Biochemist: What are we starting from?

Target, the phosphopantetheine attachment site from Propionibacteriaceae: MDEARKALMTAVEDVLYETDLSLANDDTLLKDLGANSIDRVDIIITAMNNLGIRCDLMSFQEARSIGEISEILAAQRA

Starting design, a 92-residue minibinder: SELEEALKEMKKEIAENFDDDDAFDAILEIKNVLPQYENILSTEKLYEAFKAALEKLKEKIEEKKKNGGSKSWKEIIAEVIKELIKIAKKLQ

Backbone model:
């Protein structure tokens, strides 16, 4: 879980560069950090690459928050 | 690369015309095709397939705008993905 969450937050920083993440938590939506639909896909793919995992991207359908995406990423590593 | 530019253009068309959540799901579906064929087809052949899919996407968006939107965005993406896979299989 912590590894998946860290990889996701690194991906957010890489894609959204100037976003302040100091107040972000598991309930924070990527949309609320300024991510449009393209950014959200790019963030997820970047996080997968950071973790060295590959999975069916449809697993992330309707995932919106840091916590939701992190749980899906962690499940792929289990 | 030309493949990356085609993918970028497809994402742009979807983001500009689809609702935000539909756009996210659609972009996921399109990007999910890439790993199925990237070790089978050359980059040039992948570009051919995605370029044709892009043209179909543009055509379907125009049809929806003209016809008052009888097809859902989800139906449009399904048709685009079907065409993409059909072409990728032919180039294999």

Structural biologist: Every structure and binding outcome here comes from prediction, not measurement. The binder lays its second helix across the target. Its F24, I27 and L28 gather around target V41, D20 and D21 form salt bridges with target R40, and N32 hydrogen-bonds to the target loop at D56 and L57. From the first helix, K11 and A15 rest against target I38.

Biochemist: Mutations are all in the binder, and each design is compared with the parent sequence, the best so far. What does L28Y do?

Structural biologist: L28 sits against target V41 and F60. With tyrosine, the modelled interface deteriorates sharply, and no reliable pose emerges. The larger, hydroxyl-bearing ring probably fits poorly in this hydrophobic spot.

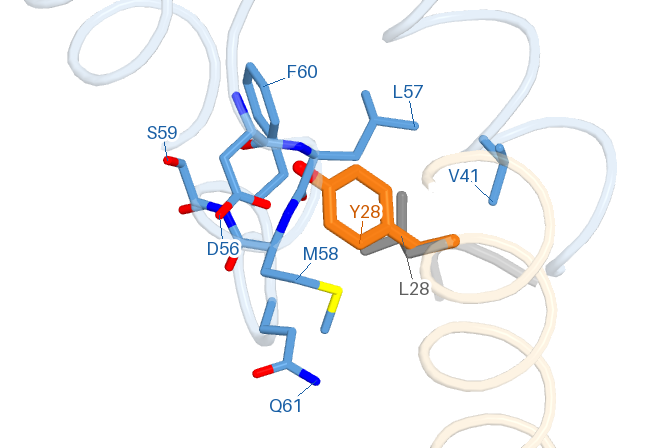
L28Y overlaid on the parent pose near target V41, L57 and F60, with the old side chain gray, the new one orange and target residues blue. Each close-up shows one of several predicted models, with close polar atoms joined by dashes; the discussion ignores those that don't recur across predictions.

Biochemist: And D20H+D21F?

Structural biologist: Both aspartates pair with target R40, and D20 also hydrogen-bonds to the backbone of target S37. The pair of mutations is computed to be highly unfavorable, leaving the binder's placement uncertain. Losing both negative charges beside the arginine is a plausible cause, though the two effects cannot be separated.

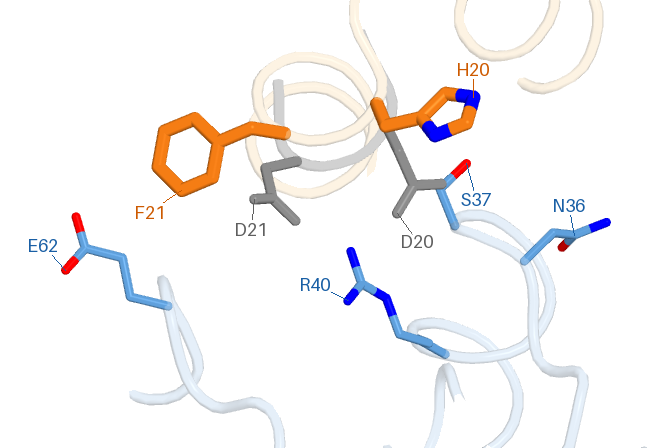
D20H+D21F overlaid on the parent pose near target N36, S37 and R40.

Biochemist: What about K12L+E29Q?

Structural biologist: K12 only grazes target I38, while E29 leans on target M58. The modelled interface improves greatly, making this the parent sequence. The new residues keep much the same contacts, and binder D25 gains a hydrogen bond to target Q61. A neutral amide may suit the methionine better than a charge does, but neither mutation can be credited alone.

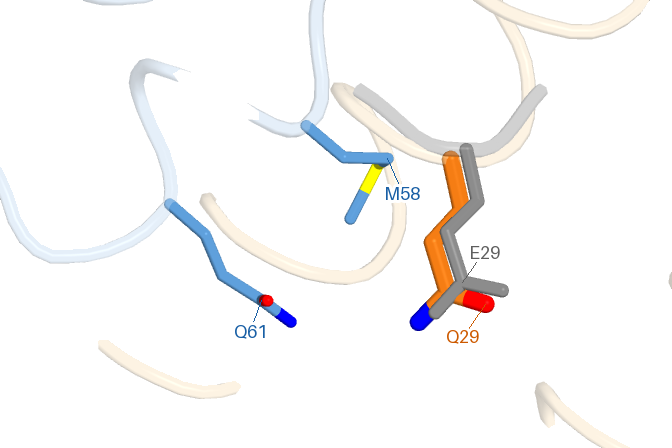
E29Q with target M58 and Q61.

Biochemist: How does D20P+K31R fare?

Structural biologist: D20 has its salt bridge to target R40, and K31 lies against target I45. The result is computed to be very unfavorable, with no dependable pose. Proline removes the charge and constrains the backbone, which could explain it, although the bulkier arginine may contribute.

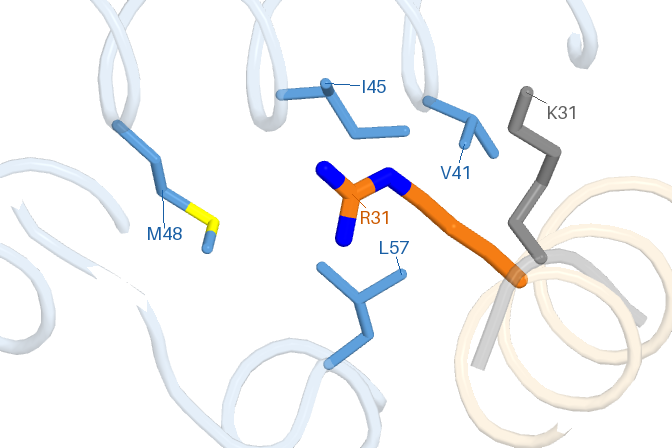
K31R overlaid on the parent pose near target V41, I45, M48 and L57.

Biochemist: Next is D25L+K31E.

Structural biologist: D25 touches and hydrogen-bonds to target Q61, and K31 still meets target I45. Here the modelled interface improves by a wide margin, and both mutations enter the parent sequence. L25 just brushes target M58 and Q61. E31 keeps the I45 contact but lies near the like-charged target D42, and binder N32 loses a contact with target M58. These contacts do not explain the gain.

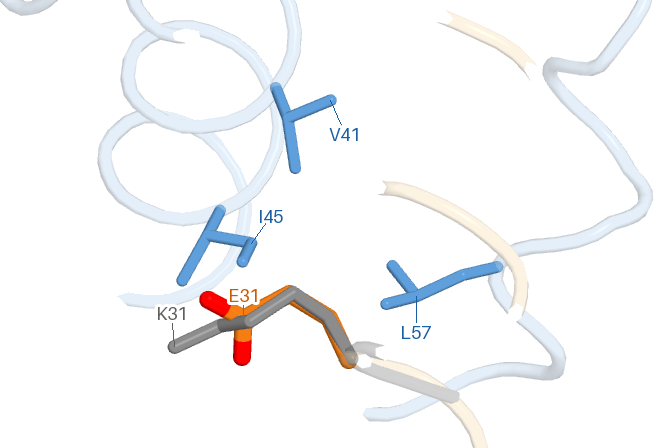
K31E with target V41, I45 and L57.

Biochemist: What happens with A15H?

Structural biologist: A15 rests on target I38. The modelled interface is essentially unchanged, so the parent sequence stays. Histidine touches target N36 as well as I38, and binder D20 gains hydrogen bonds to target S37. There seems to be room for a larger residue, but little reward.

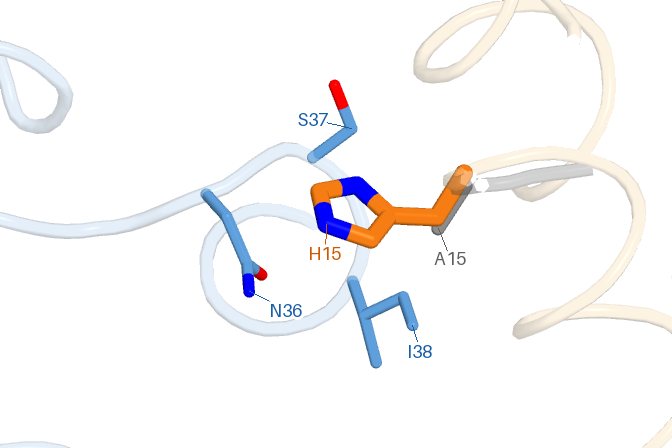
A15H with target N36, S37 and I38.

Biochemist: And A15H+L54G?

Structural biologist: Alongside that alanine on target I38, this changes L54, which is in the binder's third helix and has no consistent target contact. The combination is computed to be neutral and is not kept. H15 again reaches target N36 and I38, while G54 stays clear of the target. Glycine usually destabilizes helices, but no cost shows in this comparison.

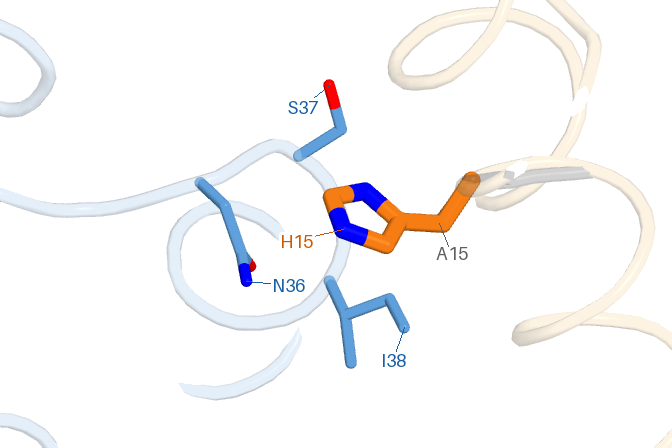
A15H, from the A15H+L54G design, with target N36, S37 and I38.

Biochemist: What comes of K11M+I27V?

Structural biologist: K11 contacts target I38, and I27 spans target S37, I38 and V41. The modelled interface deteriorates substantially. M11 preserves its contact, but V27 reaches only V41. I suspect the shorter side chain leaves a gap, though the methionine may share the blame.

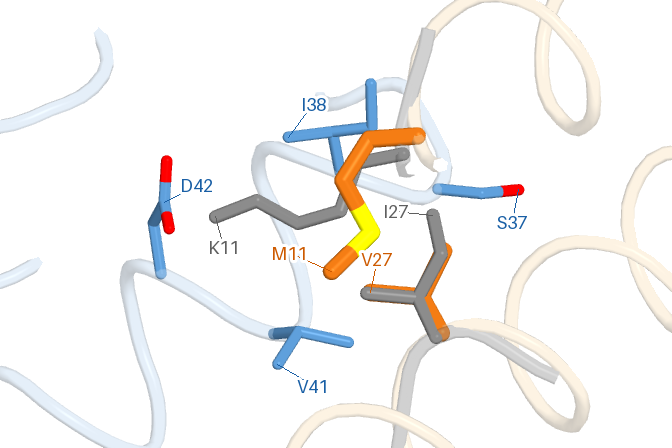
K11M+I27V with target S37, I38, V41 and D42.

Biochemist: How about L34K?

Structural biologist: L34 is on the second helix but makes no lasting contact with the target. The modelled interface holds about level, and the parent sequence stands. Lysine does not engage the target either, which presumably explains the tolerance. Binder L25 gains packing on target Q61, and E31 on target V41, without clear benefit.

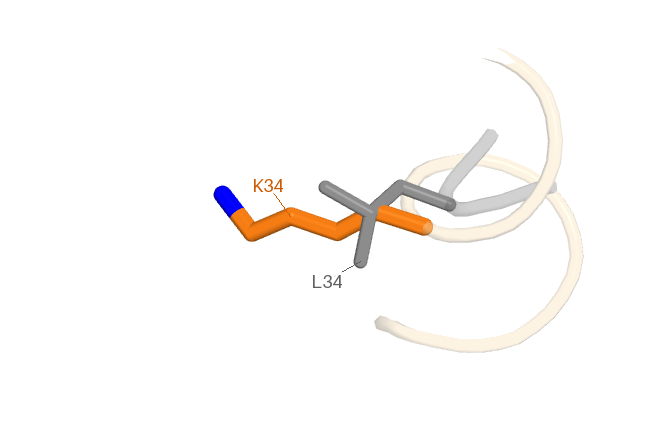
L34K, with no target residue near enough to be drawn.

Biochemist: Then Q29I+N32L?

Structural biologist: Q29 lies on target M58. N32 hydrogen-bonds to target D56 and the backbone of target L57, and also presses against L57. This design is computed to be strongly unfavorable, and it has no trustworthy pose. A leucine side chain cannot supply those hydrogen bonds, a likely cost, although the isoleucine could matter too.

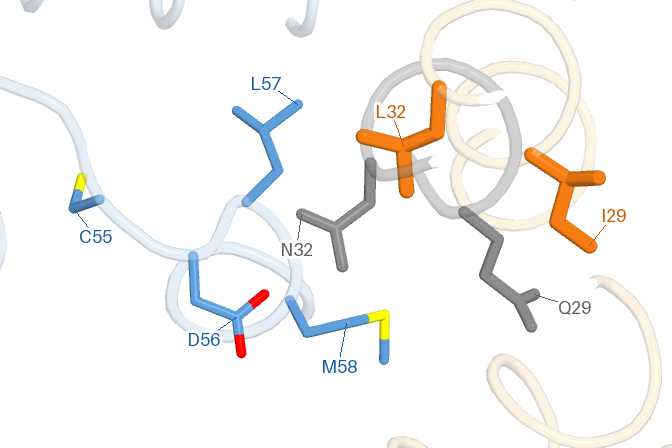
Q29I+N32L with target C55, D56, L57 and M58.

Biochemist: What does E31I do?

Structural biologist: E31 touches target I45 and sits near the negative charge of target D42. With isoleucine, the modelled interface deteriorates. I31 contacts target I45 and L57, while binder L28 loses touch with target Q61. Perhaps the branched side chain shifts the helix. Removing a like-charge pairing and adding hydrophobic contact is evidently not enough here.

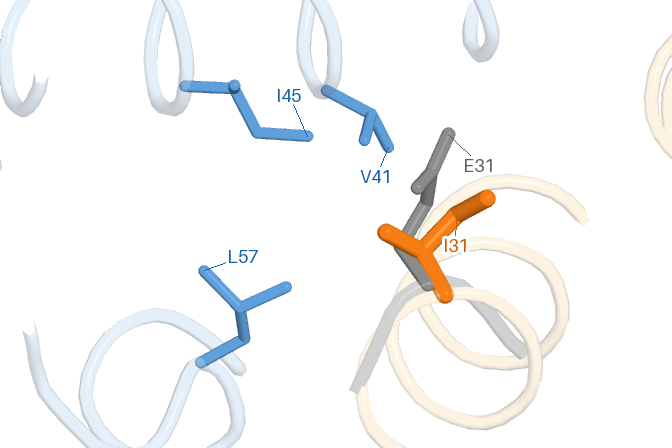
E31I with target V41, I45 and L57.

Biochemist: And D20R+I27Q?

Structural biologist: D20 pairs with target R40, and I27 covers target S37, I38 and V41. Together the mutations are computed to be severely unfavorable, and the binder finds no settled position. Either could be responsible: one sets a positive charge beside an arginine, and the other puts a polar amide on a largely hydrophobic patch.

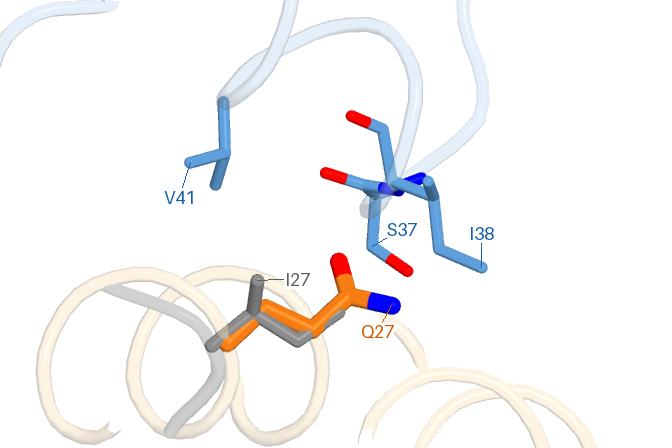
I27Q overlaid on the parent pose near target S37, I38 and V41.

Biochemist: What about P35L?

Structural biologist: P35, in the second helix, has no regular contact with the target. The modelled interface improves, and L35 joins the parent sequence. The leucine lies against target L57, and its backbone hydrogen-bonds to target R54. Binder L28 gains contacts with target L57 and M58, and E31 with target V41. Replacing proline probably lets the helix settle more closely while extending the hydrophobic surface.

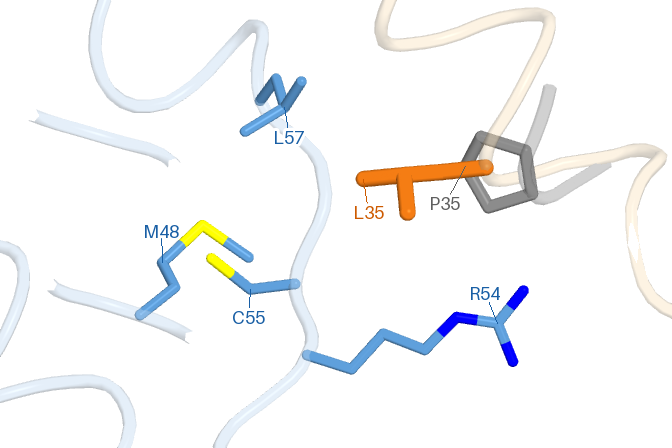
P35L with target M48, R54, C55 and L57.

Biochemist: How does D21Q+N32L turn out?

Structural biologist: By now D21 only skims target R40 and R64, while N32 retains its hydrogen bonds to target D56 and L57. The design is computed to be unfavorable. Q21 hydrogen-bonds to the backbone of target Q61, but L32 hardly meets the target loop, and binder L28 loses target L57, M58 and Q61. Both designs containing N32L suffer, suggesting that the asparagine anchors this region, though neither isolates it.

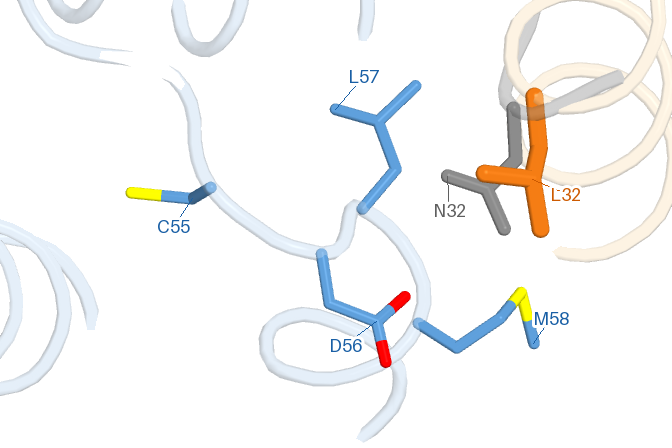
N32L with target C55, D56, L57 and M58.

Biochemist: What does A15H do in this parent sequence?

Structural biologist: A15 is still against target I38. The mutation is computed to make no real difference and is left out. Histidine again adds target N36, a peripheral contact that apparently contributes little.

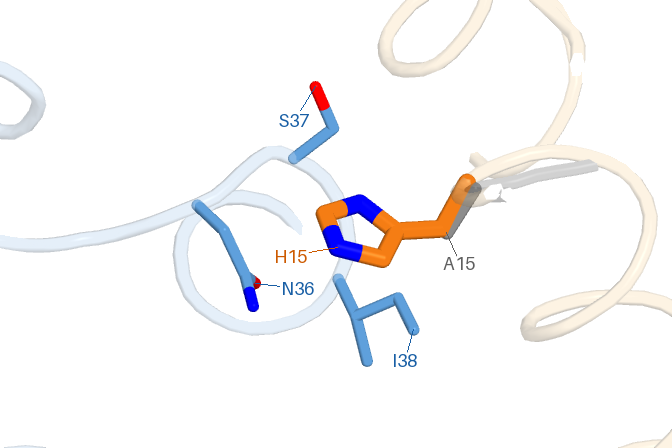
A15H beside target N36, S37 and I38.

Biochemist: And N39D?

Structural biologist: N39 makes only glancing contact with target R54. The modelled interface stays much as it is, so the asparagine remains. D39 does form a salt bridge with target R54, but an exposed ion pair may barely repay the cost of displacing water.

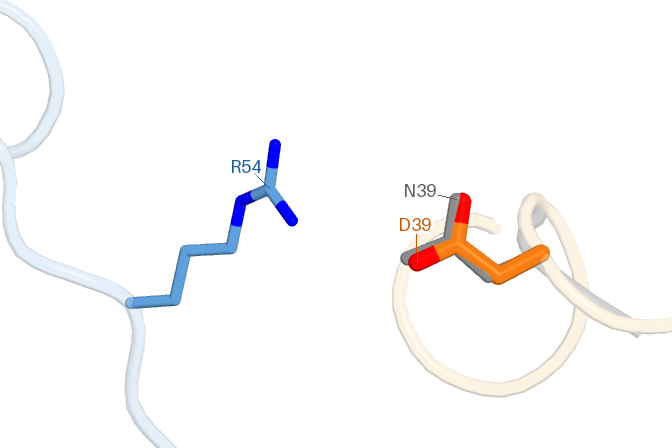
N39D with target R54.

Biochemist: What happens with F24L+Q29M?

Structural biologist: F24 lies across target R40, V41, I44 and Q61, and Q29 touches target M58. The modelled interface deteriorates. M29 keeps its contact, but L24 reaches only target R40 and R64, and binder L28 loses target L57, M58 and F60. Leucine probably cannot fill the ring's space, although an effect of Q29M cannot be excluded.

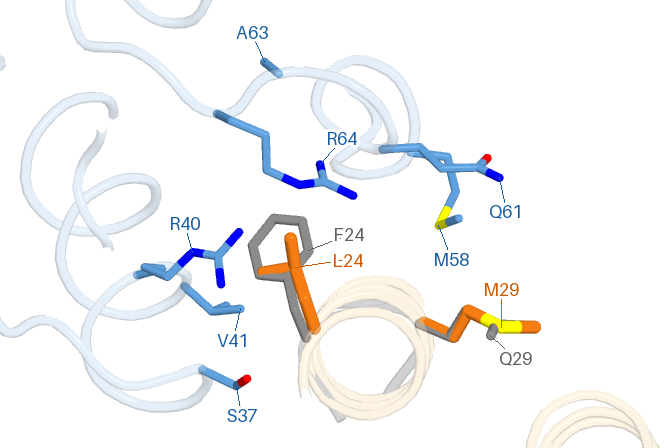
F24L+Q29M with target R40, V41, M58, Q61 and R64.

Biochemist: Which design is best overall?

Structural biologist: The one carrying K12L+D25L+E29Q+K31E+P35L. Its modelled interface improves greatly over the start and is predicted with confidence.

Final design: SELEEALKEMKLEIAENFDDDDAFLAILQIENVLLQYENILSTEKLYEAFKAALEKLKEKIEEKKKNGGSKSWKEIIAEVIKELIKIAKKLQ

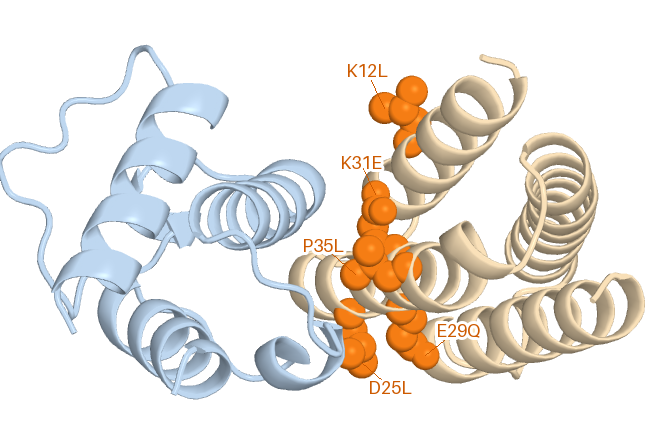
The final complex, with the target pale blue, the binder pale orange and side chains that differ from the start as orange spheres.

Biochemist: So what does this target want from a binder?

Structural biologist: The predictions favor a helix with closely fitting hydrophobic side chains: an aromatic ring at 24 over target V41 and I44, isoleucine at 27 by target I38 and V41, leucine at 28 against target V41, L57, M58 and F60, and leucine in place of proline at 35 on target L57. Polar anchors flank the central patch, with aspartate at 20 for target R40 and asparagine at 32 for target D56 and the L57 backbone. Binder E38 also pairs with target R54.

L12 with Q29, and L25 with E31, are favored as pairs, and glutamate beats isoleucine at 31. Added contacts from 15 or 39 bring no predicted gain, and 34 tolerates a charge. Avoid tyrosine at 28, and be wary of shrinking 24 or 27, making 27 polar, or giving up the charge at 20 or the hydrogen bonds at 32, though those warnings rest on paired mutations.